# Interface edits in a minibinder against the KH domain of ribosomal protein uS3

The binder covered a largely hydrophobic surface of helices and strands, edged by charged side chains, on the KH type-2 domain of small ribosomal subunit protein uS3 from Methanothermobacter thermautotrophicus. The 92-residue starting design met this surface with its first, third and fourth helices. All structures and changes in binding were computed, not measured.

Target sequence: IDEYLEKELERAGYGGMDVQVTPMGTMVVVYAERPGMVIGRGGKTVRAITQKLKNKFDLENPQVEVKEVD

Starting design: MSEETYEILLRHIDRVIDAPAEALRQGGSRSAIRRAVRRARREYRELRREEGGDEEAMSLLTLAIMLAFGILAKRAGISDATELFRQILSDQ

This is the structural model for those sequences.
Amino acid sequence: IDEYLEKELERAGYGGMDVQVTPMGTMVVVYAERPGMVIGRGGKTVRAITQKLKNKFDLENPQVEVKEVD
Amino acid sequence: MSEETYEILLRHIDRVIDAPAEALRQGGSRSAIRRAVRRARREYRELRREEGGDEEAMSLLTLAIMLAFGILAKRAGISDATELFRQILSDQ
């Protein structure tokens, strides 16, 4: 099961994610093999996704970080 | 990615975010979550069929799915979101 999911995530360039909900807000960390390729130019699309998440889930101070996979 | 593909992508992103948010508004029941998963799977497969050669578009939709369903899993008390991702992203 994990092998099949790993193949789909690898095709998309991702290595996993972690969601942390704190009193200060919601932090989501996504691990990507090629962060620049996934985020797009200047991070504009990732910021748009974050705004949609904020509105739909009523998140307080949501932050999405994209980190490189070691 | 073309502007046309980007506009198509944004509509799919909107829908894959809406589905899990709606499931939470419905109380986060297993049936509501299953419906959200089926909707997101349909959106993923439709974009892959339409624009599957555009790696950026597919990666961004996958990101939206992971984020939205990761939040759903956290709020619904699902300890392992991996099964949700597998159901959405699987070719099977």
């Amino acid at each position: 099961i994990d092998e099949y999911l790993e193949k789909e995530l690898e095709r998309a360039g991702y290595g996993g994610m972690d969601v942390q909900v704190t009193p200060m807000g919601t932090m989501v960390v996504v691990y990507a093999e090629r962060p620049g390729m996934v985020i797009g130019r200047g991070g504009k699309t990732v910021r748009a996704i974050t705004q949609k998440l904020k509105n739909k889930f009523d998140l307080e101070n949501p932050q999405v970080e994209v980190k490189e996979v070691d | 990615m073309s502007e046309e593909t980007y506009e198509i992508l944004l509509r799919h992103i909107d829908r894959v975010i809406d589905a899990p948010a709606e499931a939470l508004r419905q109380g986060g029941s297993r049936s509501a979550i299953r419906r959200a998963v089926r909707r997101a799977r349909r959106e993923y497969r439709e974009l892959r069929r339409e624009e599957g050669g555009d790696e950026e578009a597919m990666s961004l939709l996958t990101l939206a799915i992971m984020l939205a369903f990761g939040i759903l899993a956290k709020r619904a008390g699902i300890s392992d979101a991996t099964e949700l991702f597998r159901q959405i992203l699987s070719d099977q």

Each trial edited the incumbent, meaning the best design so far, and was compared with it. Residues belong to the binder unless identified as the target's.

## Trial 1: Ile17Tyr and Leu67His

Ile17, in helix 1, lay against target Ile49, Lys52, Leu53 and Lys56, while Leu67, in helix 3, touched target Val28 and Leu53. Predicted affinity with Ile17Tyr and Leu67His was severely compromised, and the starting design stayed. The binder could not be placed reliably, leaving its new contacts unknown. Polar rings may have fitted poorly among these aliphatic side chains.

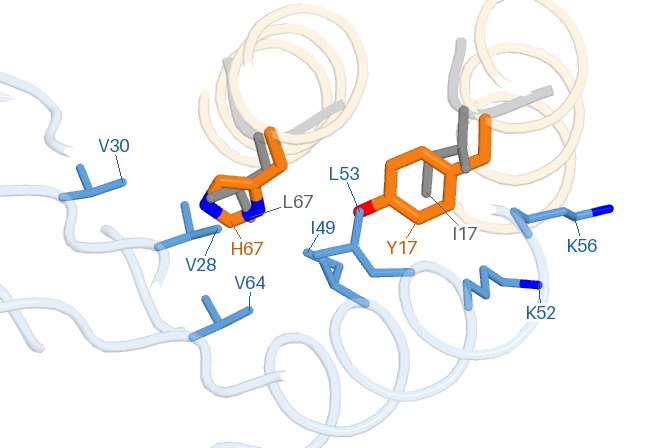
Ile17Tyr and Leu67His, with old side chains in gray and new ones in orange, beside target residues in blue, including Val28, Ile49 and Leu53. These views use one predicted model apiece and draw its polar contacts as dashes; some don't hold up in repeat predictions, and the text doesn't count them.

## Trial 2: Gly52Thr and Ser90Gln

Both positions were in loops, where Gly52 had no persistent target contact and Ser90 touched target Tyr4. With Gly52Thr and Ser90Gln, engagement was expected to be roughly preserved, and neither edit was kept. Thr52 also lacked a steady partner and Gln90 still met target Tyr4, which probably explains the similar result.

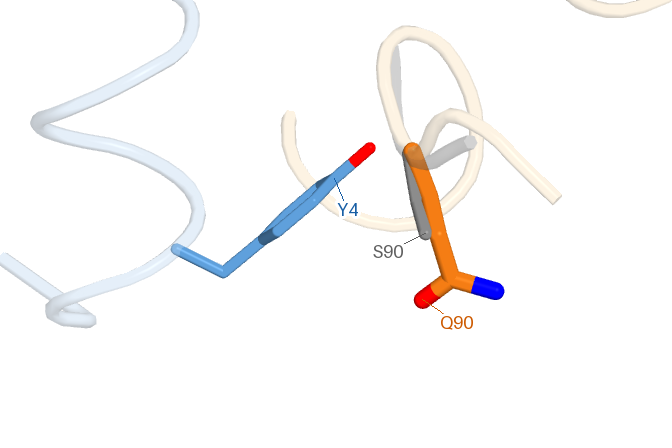
Ser90Gln beside target Tyr4.

## Trial 3: Pro20Ala and Leu24Asn

Pro20 and Leu24, in helix 1, both rested on target Phe57. Pro20Ala and Leu24Asn strengthened predicted binding, and this design became the incumbent. Both new residues still touched that ring, as Leu72 now did in place of Ala68. Glu3 gained a salt bridge to target Arg41 and Tyr6 a hydrogen bond to target Thr45, while Asp18 lost its packing against target Lys56. Removing proline may have regularized the helix, although the edits were not tested separately.

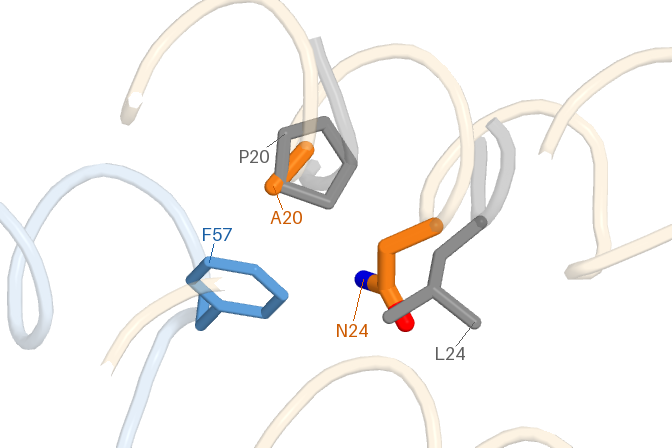
Pro20Ala and Leu24Asn beside target Phe57.

## Trial 4: Tyr6Glu and Arg75Met

Tyr6, in helix 1, touched target Arg41 and Thr45, hydrogen-bonding to the latter. Arg75, in helix 3, lay against target Phe57 and bonded to its backbone. Modelled affinity with Tyr6Glu and Arg75Met was compromised, and the pair was dropped. Glu6 only grazed target Lys44 and Thr45, Met75 kept the packing without the hydrogen bond, and Glu3 lost its salt bridge. Lost polar contacts at either site could have contributed.

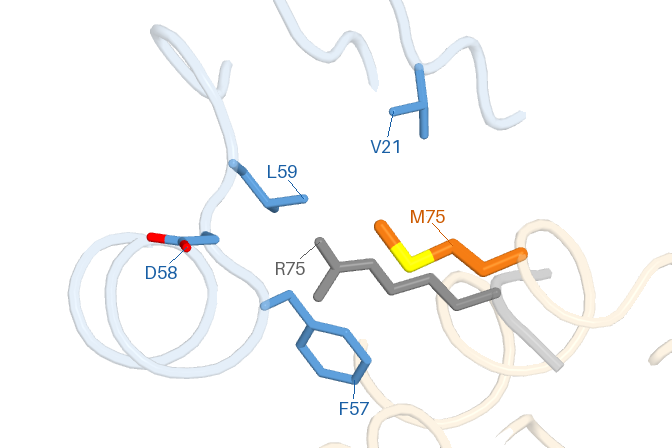
Arg75Met with target Val21, Phe57, Asp58 and Leu59.

## Trial 5: Asn24Ser and Leu89Phe

Asn24 touched target Phe57, while Leu89, in helix 4, brushed target Leu5, Glu8 and Leu9. A binder carrying Asn24Ser and Leu89Phe was expected to engage less well, so the incumbent stood. Ser24 kept its contact, but Phe89 found no steady partner. The binder shifted, losing the Tyr6 hydrogen bond and the contact of Ala20 with target Phe57. The cost may have come from this repositioning.

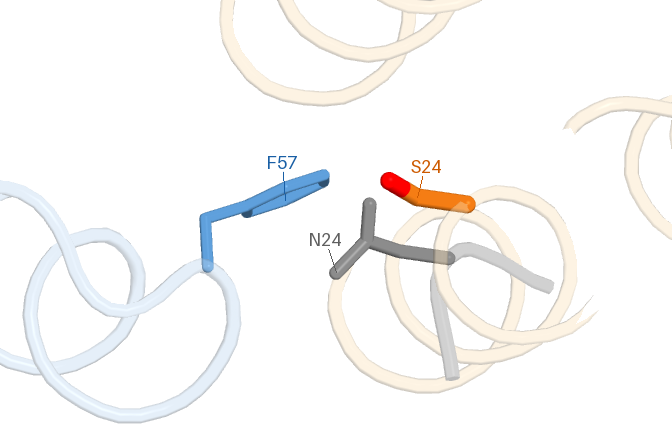
Asn24Ser beside target Phe57.

## Trial 6: Tyr44His and Lys74Ile

Tyr44, in helix 2, scarcely reached target Glu8. Lys74, in helix 3, touched target Val19 and hydrogen-bonded to its backbone. Tyr44His and Lys74Ile weakened computed binding and were discarded. His44 had no lasting contact, and Ile74 retained only the packing. Ala20 and Leu72 also left target Phe57. Isoleucine's side chain cannot hydrogen-bond to a strand, which plausibly contributed.

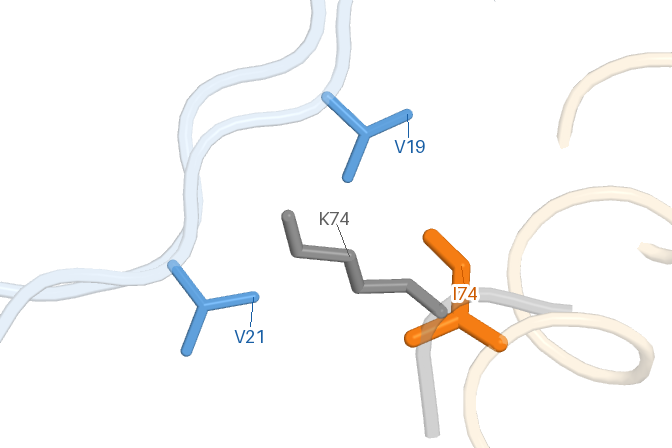
Lys74Ile with target Val19 and Val21.

## Trial 7: Lys74Met and Arg86Lys

Lys74 held its bond to target Val19, while Arg86, in helix 4, skimmed target Tyr4 and Leu5. Predicted affinity with Lys74Met and Arg86Lys was reduced, and neither was retained. Met74 lay against target Val19 and Val21 without the backbone bond. Lys86 touched target Tyr4 and formed a salt bridge with target Asp2. These gains apparently did not compensate, again suggesting a role for a hydrogen-bond donor at position 74.

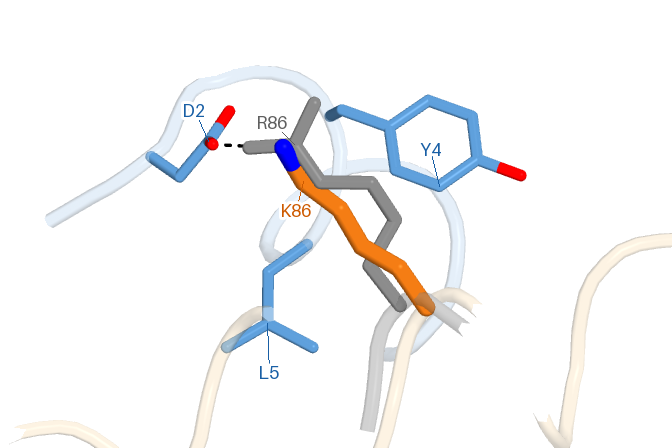
Arg86Lys with target Asp2, Tyr4 and Leu5.

## Trial 8: Ala20Met and Leu63Val

Ala20 touched target Phe57, and Leu63, in helix 3, sat against target Tyr14 and Val30. With Ala20Met and Leu63Val, engagement was predicted to be impaired, and the incumbent remained. Met20 kept its partner, but Val63 met target Val38 instead, and Ser59 and Thr62 lost contacts with target Tyr14. The shorter, beta-branched valine may have been unable to fill leucine's place.

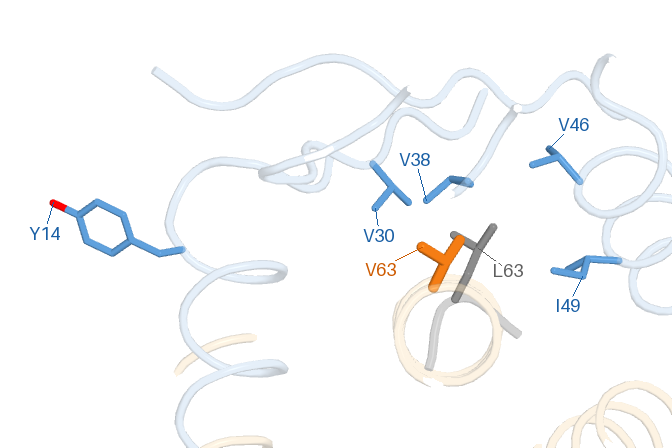
Leu63Val with target Tyr14, Val30 and Val38.

## Trial 9: Leu60Gln and Thr82Ser

Leu60, in helix 3, touched target Val38 and Thr45, and Thr82, in helix 4, touched target Asp2 and Leu5. Leu60Gln and Thr82Ser strengthened modelled binding and were carried forward in the new incumbent. Gln60 preserved the packing and added hydrogen bonds to target Thr45 and the backbone of target Met37. Ser82 kept only target Leu5. Leu63 gained a backbone bond to target Tyr14, while Tyr6 lost its hydrogen bond and moved onto target Lys44. Glutamine probably suited this partly polar site, though its contribution was not isolated.

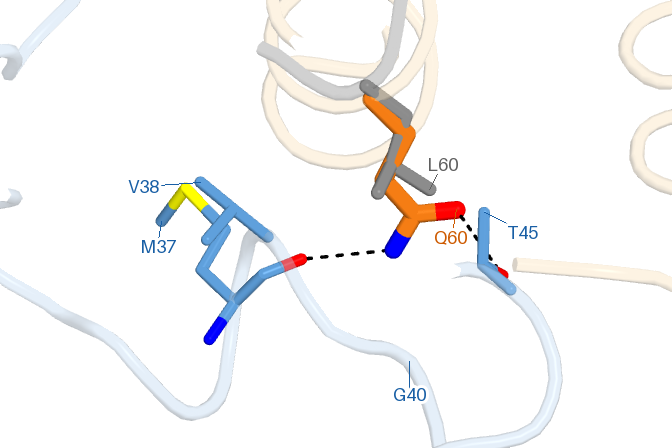
Leu60Gln with target Met37, Val38, Gly40 and Thr45.

## Trial 10: Tyr6Glu and Ser59Asp

Tyr6 rested on target Lys44, and the backbone of Ser59, in helix 3, hydrogen-bonded to target Tyr14. Computed affinity with Tyr6Glu and Ser59Asp fell sharply, and both were rejected. The backbone bond survived, and Glu6 and Asp59 formed salt bridges with target Lys44 and Arg34, respectively. However, Ala20, Glu55 and Met66 lost packing contacts. The charge pairs may not have repaid those losses and the cost of stripping water from carboxylates.

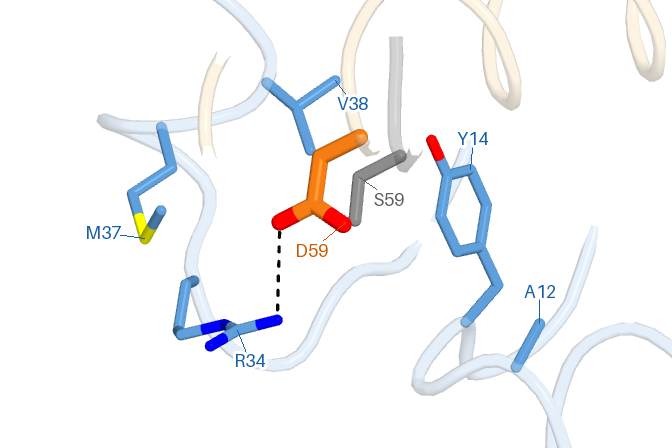
Ser59Asp with target Tyr14, Arg34 and Met37.

## Trial 11: Ser59Asp and Arg75Leu

Ser59 bonded to target Tyr14, and Arg75 to the backbone of target Phe57. A binder taking on Ser59Asp and Arg75Leu was expected to engage far less well, and the incumbent stayed. Asp59 only brushed target Met37 and Val38, while Leu75 kept nonpolar contact with target Phe57. Both positions lost their hydrogen bonds, and the recurrence of aspartate suggested that it fitted poorly.

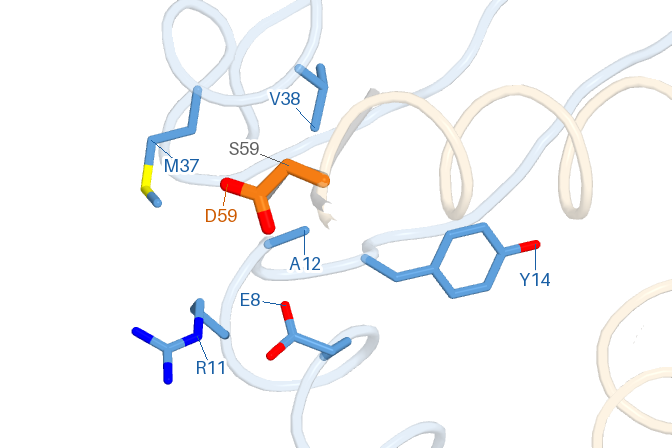
Ser59Asp with target Tyr14, Met37 and Val38.

## Trial 12: Ser59Asp and Leu67Ala

Ser59 bonded to target Tyr14, while Leu67 nestled among target Val28, Leu53 and Val64. Ser59Asp and Leu67Ala weakened predicted binding and were not kept. Asp59 paired with target Arg34 and touched target Val38, whereas Ala67 hardly reached target Met17, Val28 and Leu53. Alanine probably left hydrophobic space unfilled, although new packing by Asp18, Leu63 and Met66 may have softened the loss.

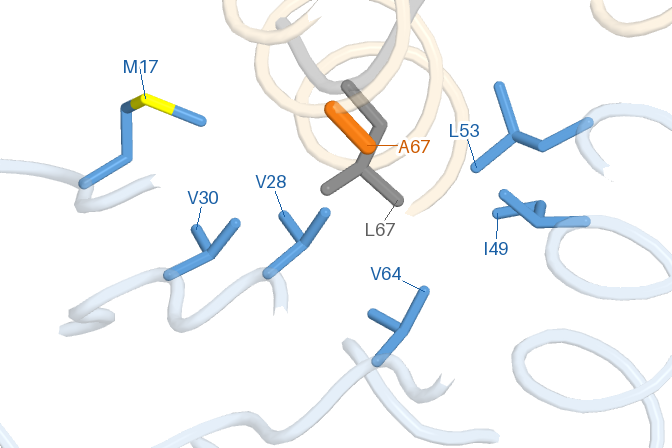
Leu67Ala with target Met17, Val28, Leu53 and Val64.

## Trial 13: Tyr44His and Ser59Asp

Tyr44 had no steady target contact in this incumbent, and Ser59 bonded to target Tyr14. Modelled affinity with Tyr44His and Ser59Asp was greatly compromised, and the pair was discarded. His44 remained unengaged, while Asp59 lost the bond and merely grazed target Arg11, Ala12 and Met37. Glu55 lost its salt bridge to target Arg34. Aspartate was the likelier cause, though His44 could have affected the binder's own fold.

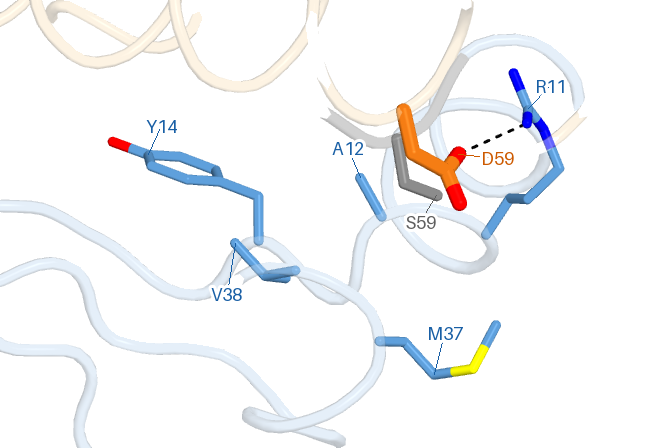
Ser59Asp with target Arg11, Ala12, Tyr14 and Met37.

## Trial 14: Asp14Val and Met66Leu

Asp14, in helix 1, formed a salt bridge with target Lys52, and Met66, in helix 3, touched target Tyr14 and Met17. With Asp14Val and Met66Leu, engagement was expected to be impaired, so the incumbent stood. Val14 kept the contact without the charge pairing, and Leu66 exchanged target Met17 for target Leu9. Either the missing salt bridge or the loss of methionine's flexible reach could have been responsible.

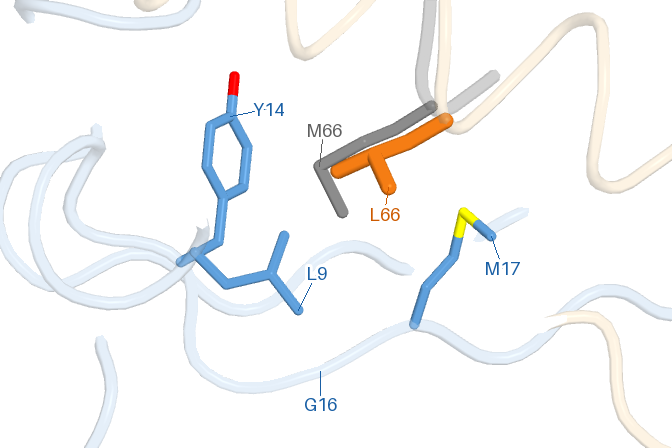
Met66Leu with target Leu9, Tyr14 and Met17.

## Trial 15: Tyr6Leu and Arg75Ala

Tyr6 lay on target Lys44, and Arg75 both touched and hydrogen-bonded to target Phe57. Tyr6Leu and Arg75Ala weakened computed binding and were dropped. Neither new residue maintained a target contact, probably because the shorter side chains could not span the gap.

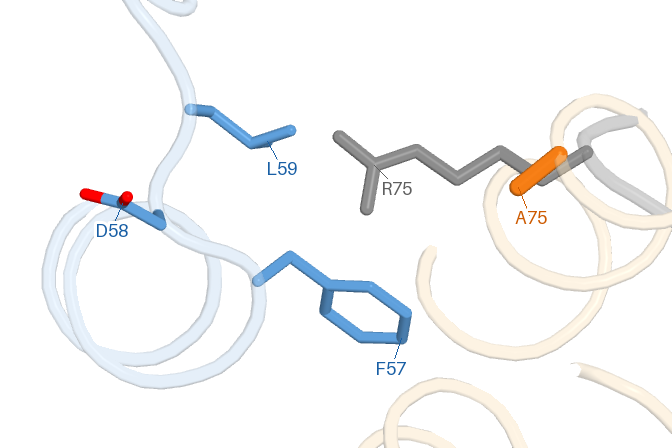
Arg75Ala with target Phe57, Asp58 and Leu59.

## Trial 16: Tyr6Gln and Leu67Trp

Tyr6 touched target Lys44, and Leu67 met target Val28, Leu53 and Val64. Predicted affinity with Tyr6Gln and Leu67Trp was severely reduced, and the incumbent remained. Gln6 made only glancing contacts. Trp67 bonded to the backbone of target Val28 and spread across target Val30, Val46, Ile49, Val64 and Val66. Meanwhile, Glu55 lost its salt bridge, Ser59 its hydrogen bond, and Gln60 its bond to target Met37. The bulky indole may have displaced the start of helix 3.

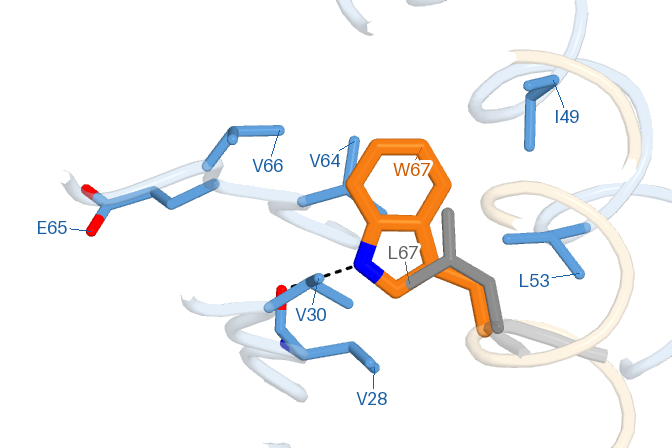
Leu67Trp with target Val28, Val30, Ile49, Val64 and Val66.

## Trial 17: Ile71Val and Arg75Met

Ile71, in helix 3, touched target Leu53, Phe57 and Leu59, and Arg75 bonded to the backbone of target Phe57. Ile71Val and Arg75Met left modelled binding essentially unchanged and were not adopted. Both new residues touched only target Phe57, without the hydrogen bond, while Leu67 gained target Ile49. That bond therefore seemed dispensable here, making Tyr6Glu the likelier liability in trial 4.

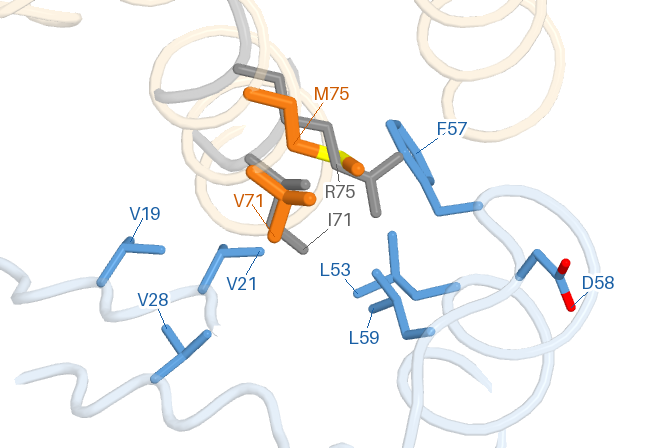
Ile71Val and Arg75Met with target Leu53, Phe57 and Leu59.

## Trial 18: Ala21Met and Ser82Leu

Ala21, in helix 1, sat against target Lys56 and Phe57, and Ser82 against target Leu5. A binder bearing Ala21Met and Ser82Leu was expected to engage less well, and neither edit was kept. Both positions retained their partners, but Ile17 lost target Ile49. The larger side chains may have crowded an already close fit.

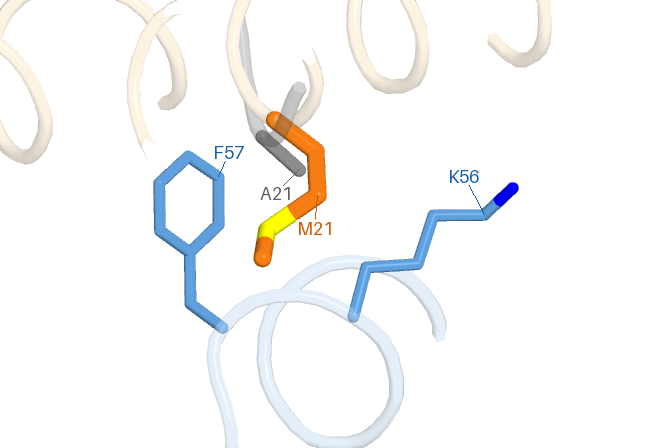
Ala21Met with target Lys56 and Phe57.

## The design with Pro20Ala, Leu24Asn, Leu60Gln and Thr82Ser

The best design overall came from trial 9 and also carried the edits of trial 3. It was predicted to bind far better than the starting design, with a confidently modelled interface.

Final design: MSEETYEILLRHIDRVIDAAAEANRQGGSRSAIRRAVRRARREYRELRREEGGDEEAMSQLTLAIMLAFGILAKRAGISDASELFRQILSDQ

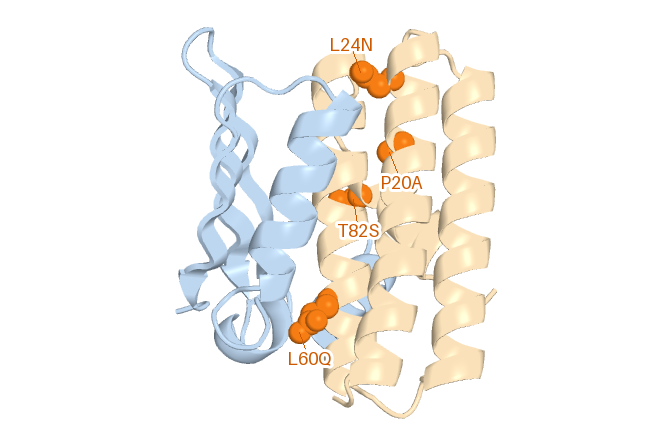
The whole final complex, with the target in pale blue, the binder in pale orange and side chains that differ from the start as orange spheres.

The predictions favored a medium-sized hydrophobic core on helix 3: Leu63 and Met66 against target Tyr14, and Leu67 among target Val28, Leu53 and Val64. Helix 1 added Ile13 and Ile17 against target Ile49, and compact Ala20 and Ala21, with Asn24, around target Phe57. Positions 71 and 75 also covered that ring and together tolerated valine and methionine.

Around this core, the favored design paired Asp14, Asp18 and Glu55 with target Lys52, Lys56 and Arg34, respectively. It placed hydrogen-bond donors at positions 60 and 74 within reach of the target backbone, tyrosine at position 6, and small, neutral serines at positions 59 and 82.

Because edits came in pairs, individual preferences remained inferences. The predictions consistently disfavored designs that put aspartate at position 59, replaced Tyr6 or Lys74, or exchanged Leu67 for a tiny or aromatic side chain. They favored preserving the existing fit over adding salt bridges or bulk at the expense of other contacts.